# Designing a minibinder for a bacterial DNA alkylation repair enzyme

The target, a bacterial DNA alkylation repair enzyme: MREWAERDDLWLRRSAIISQLRHRERTNTQLLEDVIVPNLGDREFFVRKAIGWALRQYARTNPAWVRDVVTRHTDSMSGLSRREALKHL

The starting binder: QSPIELADDLAVRAKAMLAQMPEMDEDESMHAQAEKGAEKLKALIASGKVKADGSPKDILKQAIAYAKKNDEDEKIEDTFSMFYSIVNQ

Structure prediction before any mutation:
């Protein structure tokens, strides 16, 4: 998944970002951040939405970590990704 | 392709893509916004606030810029960004 997060094909990058959507407590948070960070500057709507979606889902398991990730990346995270990540928080 | 046909085509394409990814648009807000975004785009072109004499990319760049400048509903700006990603494929 880390390799896919940096491919030219946006659908491969999106797949890497959402690869742990259903993992809940099994989420590897280092991997989750590693696939999101290279894509934070991407202007593509579907990439930005995927970042927000992955973080929104994981916030159901570990809201404090998601708040921390959003805070640490405030300058590079799009408004769409941040709003979606924090939607239920 | 006329501006009306472009806007309607973008709504159809956006809905089809969102239907393939139902968990991404959890509350179906982007699906509902696709039609509203198409109508808003047509209105901006009809009023001359967006010039329809360029490419679909140029039209949507203007629409995004208009939405940002005029404090439009953030969902409208997000919808125009989704349309822009669609035409960039």
């Amino acid at each position: 998944m880390r390799e896919w997060a940096e491919r030219d094909d946006l659908w491969l990058r999106r797949s890497a970002i959402i690869s742990q959507l259903r993992h809940r407590e099994r989420t590897n948070t280092q991997l989750l951040e590693d696939v999101i960070v290279p894509n934070l500057g991407d202007r593509e709507f579907f990439v930005r939405k995927a970042i927000g979606w992955a973080l929104r889902q994981y916030a159901r398991t570990n809201p404090a970590w998601v708040r921390d990730v959003v805070t640490r990346h405030t300058d590079s995270m799009s408004g769409l990704s941040r709003r979606e990540a924090l939607k239920h928080l | 392709q006329s501006p009306i046909e472009l806007a309607d085509d973008l709504a159809v394409r956006a809905k089809a893509m969102l239907a393939q990814m139902p968990e991404m648009d959890e509350d179906e807000s982007m699906h509902a916004q696709a039609e509203k975004g198409a109508e808003k785009l047509k209105a901006l072109i009809a009023s001359g606030k967006v010039k329809a004499d360029g490419s679909p990319k140029d039209i949507l760049k203007q629409a995004i810029a208009y939405a940002k400048k005029n404090d439009e509903d953030e969902k409208i700006e997000d919808t125009f960004s989704m349309f822009y990603s669609i035409v960039n494929q």

All structures here are computer models, and all effects on binding are predicted from them rather than measured.

## Leu26 and Trp78

What happens with leucine in place of the binder's loop residue Glu26 and tryptophan in place of Asp78 in helix 4?

Predicted binding is much weaker. Glu26 originally contacts target Arg56 and His88, while Asp78 meets target Leu80 and Arg83. The mutant cannot be placed reliably, perhaps because two salt bridges to arginines disappear.

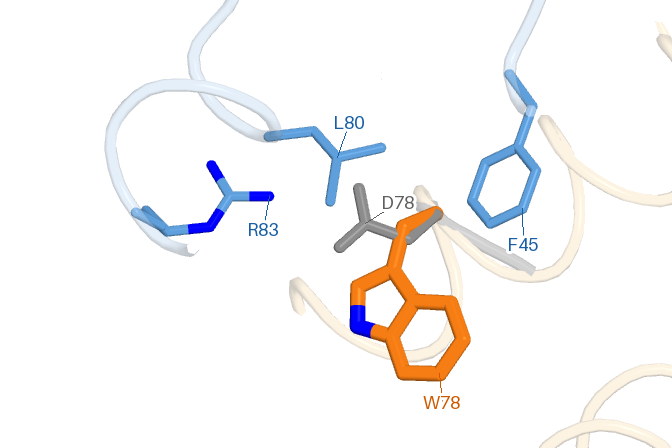
Tryptophan (orange) in place of Asp78 (gray), overlaid on the starting pose, with target Phe45, Leu80 and Arg83 (blue). These views use one predicted model apiece and draw its polar contacts as dashes; the text counts only contacts that most of the models share.

## Asp29 and Lys74

What about aspartate in place of Ser29 and lysine in place of Glu74, both in binder loops?

The calculation favors this mutant, which becomes the template for further substitutions. Position 29 has no consistent target partner either way. Lys74 still lies against target Arg83 but gives up the salt bridge. Binder Asp25 gains contacts with target Trp53 and Arg56, so the benefit may be indirect.

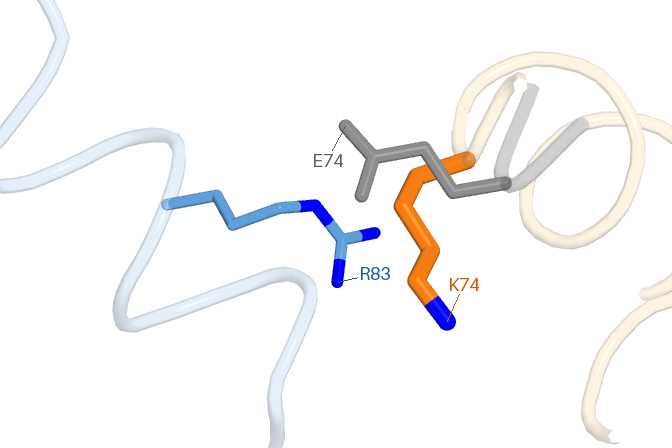
Lysine in place of Glu74, beside target Arg83.

## Tyr18, Asp21, Glu24 and Asp81

How does the binder fare with tyrosine in place of Leu18, aspartate in place of Met21 and glutamate in place of Met24 in the first loop, plus aspartate in place of Ser81 in helix 4?

Predicted binding is stronger, and all four enter the template. In a shifted pose, position 21 trades target Arg14 and Phe46 for Trp53 and a salt bridge with Arg56. Position 24, previously grazing target Trp53, pairs with Lys49, and position 81 leaves target Phe45 to pair with Arg48. Tyr18 has no steady partner. Matching acids to a basic surface plausibly helps, though no substitution is isolated.

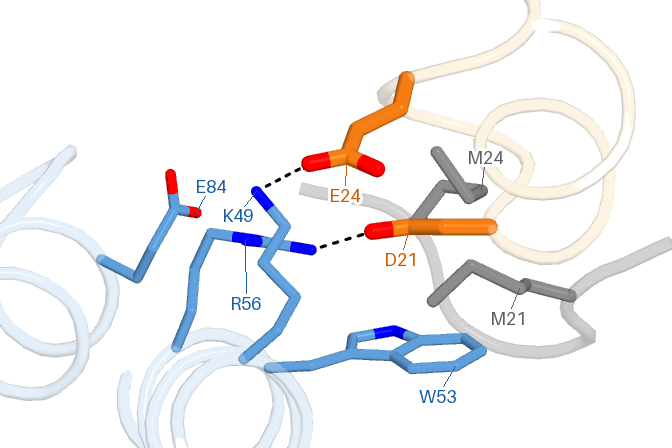
Aspartate and glutamate in place of Met21 and Met24, in the new pose with target Lys49, Trp53, Arg56 and Glu84.

## Gln23 and Trp74

What follows from glutamine in place of Glu23 and tryptophan in place of Lys74, both in binder loops?

The pair is strongly disfavored by the calculation. Glu23 forms salt bridges with target Arg56, Arg60 and Lys87, whereas neutral Gln23 rests on target Trp53 in an altered pose. Trp74 retains contact with target Arg83, making the lost acid a plausible cause.

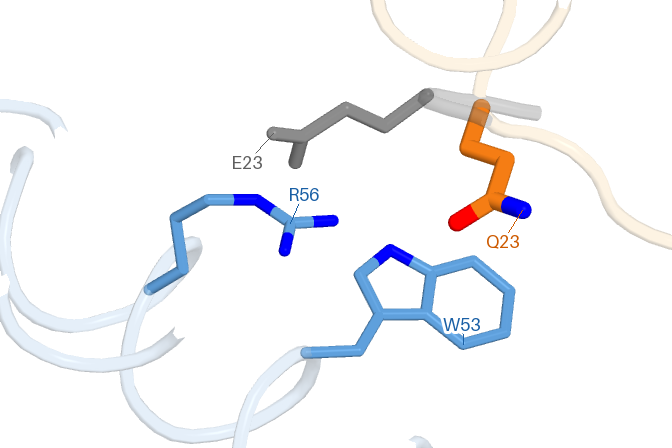
Glutamine in place of Glu23, in the new pose with target Trp53 and Arg56.

## Leu21 and Trp68

And leucine in place of the binder's loop residue Asp21, with tryptophan in place of Lys68 in helix 3?

This is predicted to be very damaging. The pose moves, and Leu21 only brushes target Arg14, losing aspartate's bonds to target Trp53 and Arg56. Trp68 removes a positive charge near target Arg43 but finds no lasting contact.

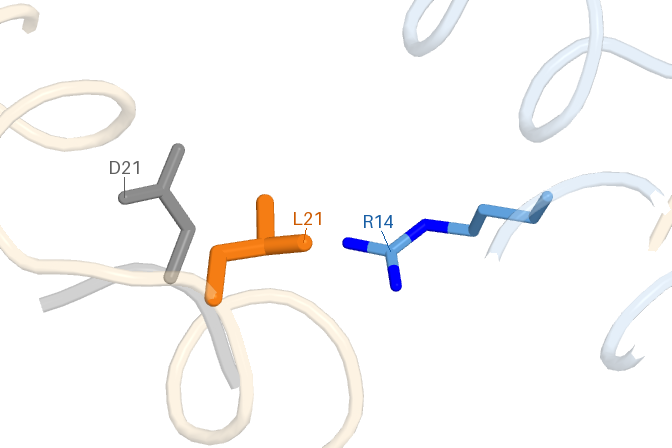
Leucine in place of Asp21, in the new pose with target Arg14.

## Met78 and Trp81

What if binder helix 4 carries methionine in place of Asp78 and tryptophan in place of Asp81?

Predicted binding is far weaker. The aspartates pair with target Arg83 and Arg48, respectively. Neither hydrophobic replacement can form a salt bridge, which may explain why no dependable complex emerges.

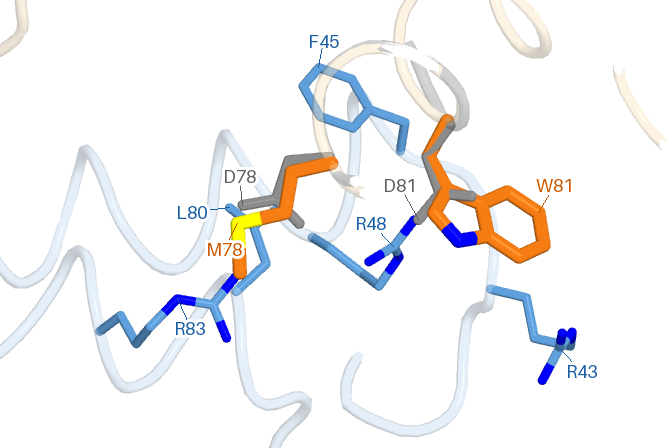
Methionine and tryptophan in place of Asp78 and Asp81, overlaid on the template pose with target Phe45, Arg48 and Arg83.

## Thr20, Met74, Arg81 and Ala82

What comes of threonine in place of Gln20 and methionine in place of Lys74 in the binder's loops, with arginine in place of Asp81 and alanine in place of Met82 in helix 4?

The calculation heavily disfavors them and leaves the pose uncertain. In the template, Gln20 hydrogen-bonds to target Arg14, Lys74 touches target Arg83, and Met82 covers target Phe45 and Phe46. Alanine probably sacrifices that packing, while Arg81 could repel target Arg48.

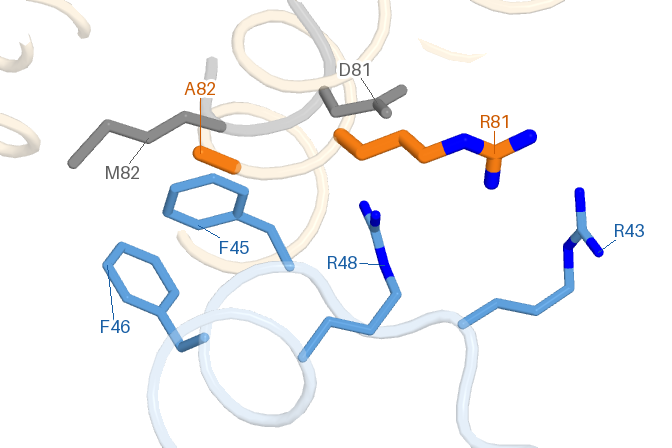
Arginine and alanine in place of Asp81 and Met82, with target Arg43, Phe45, Phe46 and Arg48.

## Gln23 and Lys86

How does glutamine in place of the binder's loop residue Glu23 fare alongside lysine in place of Ile86 in helix 4?

Predicted binding weakens sharply, with no convincing placement. Glu23's salt bridges are forfeited, and a charge replaces the isoleucine lying against target Phe46, probably a poor match for that nonpolar contact.

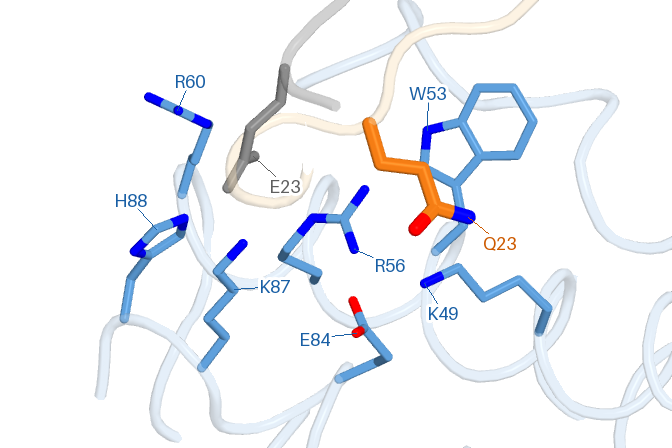
Glutamine in place of Glu23, overlaid on the template pose with target Arg56, Arg60, Lys87 and His88.

## Gly26 and Tyr70

What about glycine in place of the binder's loop residue Glu26 and tyrosine in place of Asn70 in helix 3?

The pair is predicted to be advantageous and joins the template. Neither old residue has a steady target contact, nor does Tyr70. Gly26, however, hydrogen-bonds through its backbone to target Arg56 and Gln57. The pose shifts, and binder Tyr18 settles against target Phe46 and Trp53 as binder Asp21 leaves Trp53. Lacking a side chain, glycine may let the loop fit more closely.

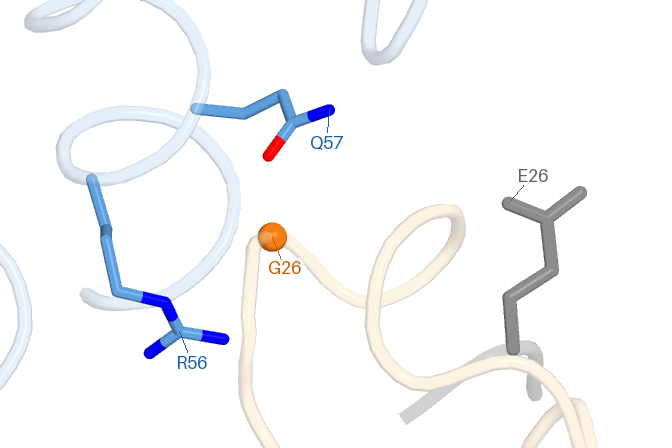
Glycine in place of Glu26, in the new pose with target Arg56 and Gln57.

## His26 and Asp75

What happens with histidine in place of the binder's loop residue Gly26 and aspartate in place of Lys75 in helix 4?

The mutant is strongly disfavored by the calculation. Neither newcomer engages the target consistently, so glycine's backbone bonds and Lys75's salt bridge with target Glu84 are gone. Binder Tyr18 also loses its packing, suggesting a wider disturbance of the loop.

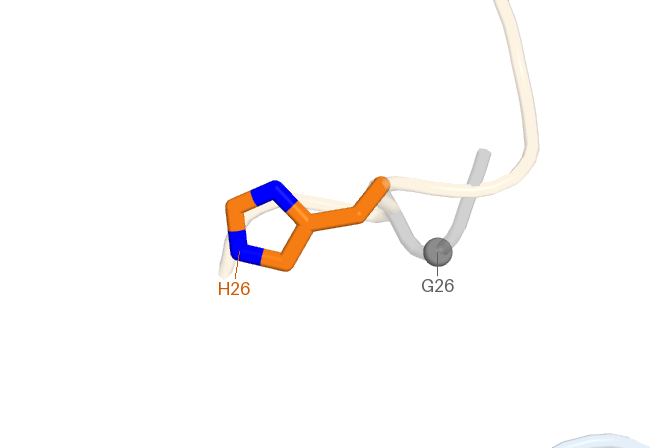
Histidine in place of Gly26 in the new pose, with no target residue near enough to draw.

## Leu18, Glu26, Asp28 and Phe82

What if the binder's first loop takes leucine in place of Tyr18, glutamate in place of Gly26 and aspartate in place of Glu28, with phenylalanine in place of Met82 in helix 4?

Predicted binding is much weaker. Positions 18 and 26 lose their contacts. Glu28 reaches target Lys49, Arg56 and Lys87, but the shorter Asp28 keeps only Lys49. Phe82 preserves packing against target Phe45 and Phe46, so the loop seems the likelier problem.

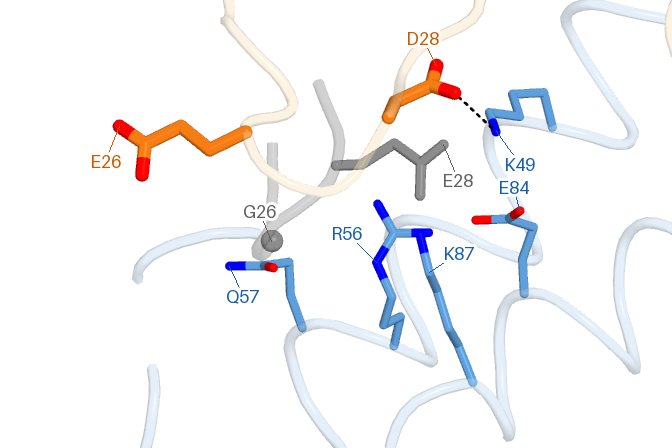
Glutamate and aspartate in place of Gly26 and Glu28, with target Lys49, Arg56, Gln57 and Lys87.

## Ser28, Leu30, Pro85 and Glu89

How does the binder respond to serine in place of loop residue Glu28, leucine in place of Met30 in helix 2, proline in place of Ser85 in helix 4 and glutamate in place of terminal Gln89?

The set is predicted to be highly damaging, and its pose is unresolved. In the template, Met30 touches target Lys49, Ser85 hydrogen-bonds to target Glu44, and Gln89 touches target Trp11. Serine cannot replace Glu28's salt bridges, and proline may distort the helix.

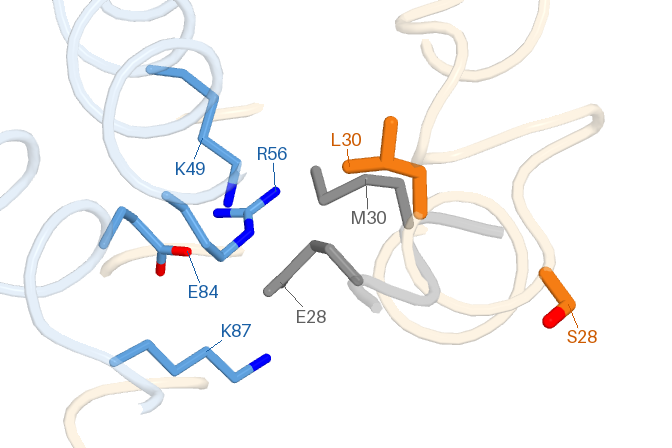
Serine and leucine in place of Glu28 and Met30, overlaid on the template pose with target Lys49, Arg56 and Lys87.

## Arg23 and Tyr85

And arginine in place of the binder's loop residue Glu23, with tyrosine in place of Ser85 in helix 4?

The calculation strongly disfavors the pair and finds no reliable arrangement. Glu23 now only grazes target Gln57 and Arg60, but arginine could be repelled there. Tyrosine may be too large for serine's spot against target Glu44 and Phe46.

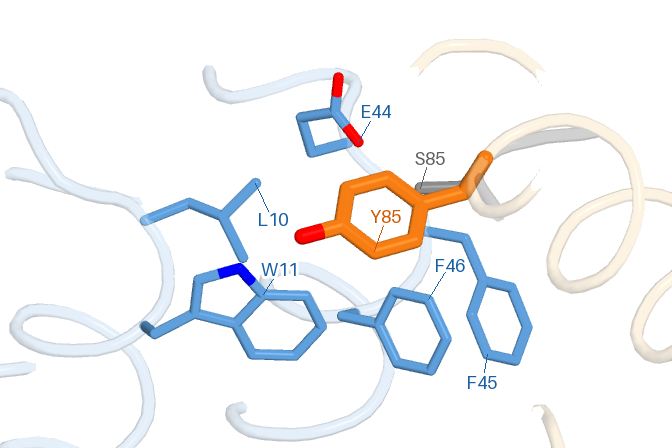
Tyrosine in place of Ser85, overlaid on the template pose with target Trp11, Glu44, Phe45 and Phe46.

## Trp23 and Ile26

What do tryptophan in place of Glu23 and isoleucine in place of Gly26 do in the binder's first loop?

They make predicted binding far weaker. Trp23 meets target Arg22 and Ile26 meets target Trp53, but glycine's backbone bonds vanish and binder Tyr18 leaves Trp53. The new packing apparently cannot compensate.

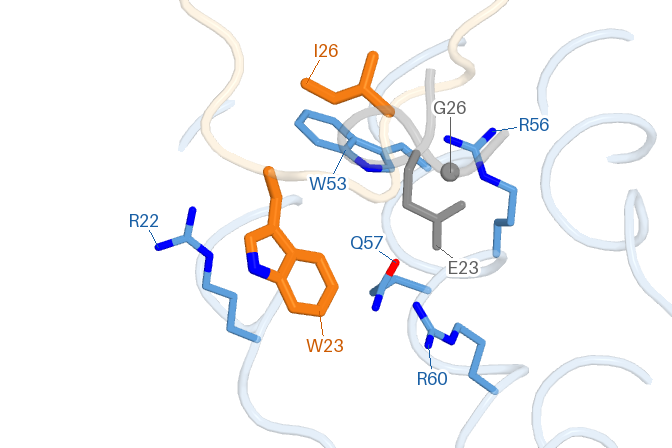
Tryptophan and isoleucine in place of Glu23 and Gly26, in the new pose with target Arg22, Trp53, Arg56 and Gln57.

## Arg74 and Trp81

What results from arginine in place of the binder's loop residue Lys74 and tryptophan in place of Asp81 in helix 4?

The combination is predicted to be severely damaging, with no trustworthy pose. Arginine conserves the charge beside target Arg83, so suspicion falls on exchanging Asp81's salt bridge with target Arg48 for a bulky ring.

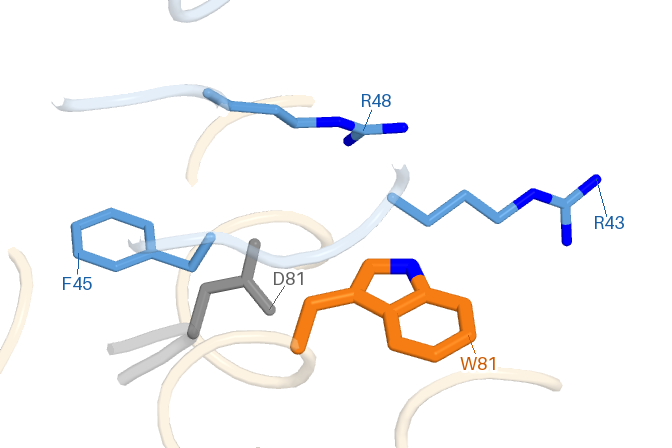
Tryptophan in place of Asp81, with target Arg43, Phe45 and Arg48.

## Asp28 and Met74

What about aspartate in place of Glu28 and methionine in place of Lys74, both in binder loops?

Predicted binding is weaker, and the template stands. Met74 touches target Arg83 as lysine does. Asp28 keeps salt bridges with target Lys49 and Arg56 but misses Lys87, suggesting that reach matters alongside charge.

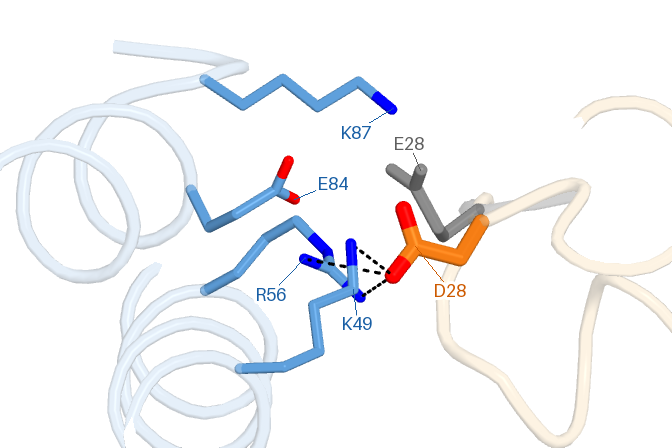
Aspartate in place of Glu28, with target Lys49, Arg56, Glu84 and Lys87.

## The resulting binder and the target's preferences

The best design carries Tyr18, Asp21, Glu24, Gly26, Asp29, Tyr70, Lys74 and Asp81. Its interface is confidently modelled, and predicted binding is far stronger than at the start.

Its sequence: QSPIELADDLAVRAKAMYAQDPEEDGDEDMHAQAEKGAEKLKALIASGKVKADGSPKDILKQAIAYAKKYDEDKKIEDTFDMFYSIVNQ

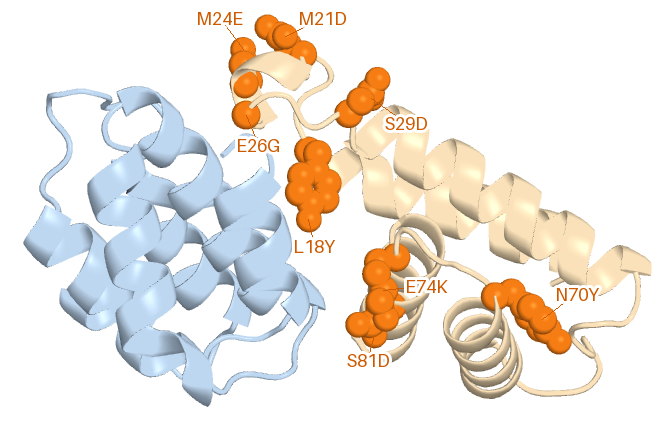
The final complex, with the target pale blue, the binder pale orange and substituted side chains as orange spheres.

Because substitutions always come in groups, individual preferences are inferences. In the binder's first loop, the predictions favor an aromatic Tyr18 against target Phe46 and Trp53, backbone hydrogen bonds from Asp25 and Gly26 around target Arg56, and a long acidic Glu28 reaching target Lys49, Arg56 and Lys87.

In binder helix 4, they favor acids at 78 and 81 for target Arg83 and Arg48, lysine at 75 for target Glu84, and a small polar Ser85 for target Glu44. The binder's nonpolar Met17, Met82 and Ile86 cover the target's aromatic patch of Trp11, Phe45 and Phe46.

The predictions disfavor mutants that remove the binder's acids at 21, 23, 28, 78 or 81, add a side chain to Gly26, put proline or a large ring at 85, or introduce lysine at 86. Above all, they argue against trading salt bridges on this basic surface for hydrophobic bulk.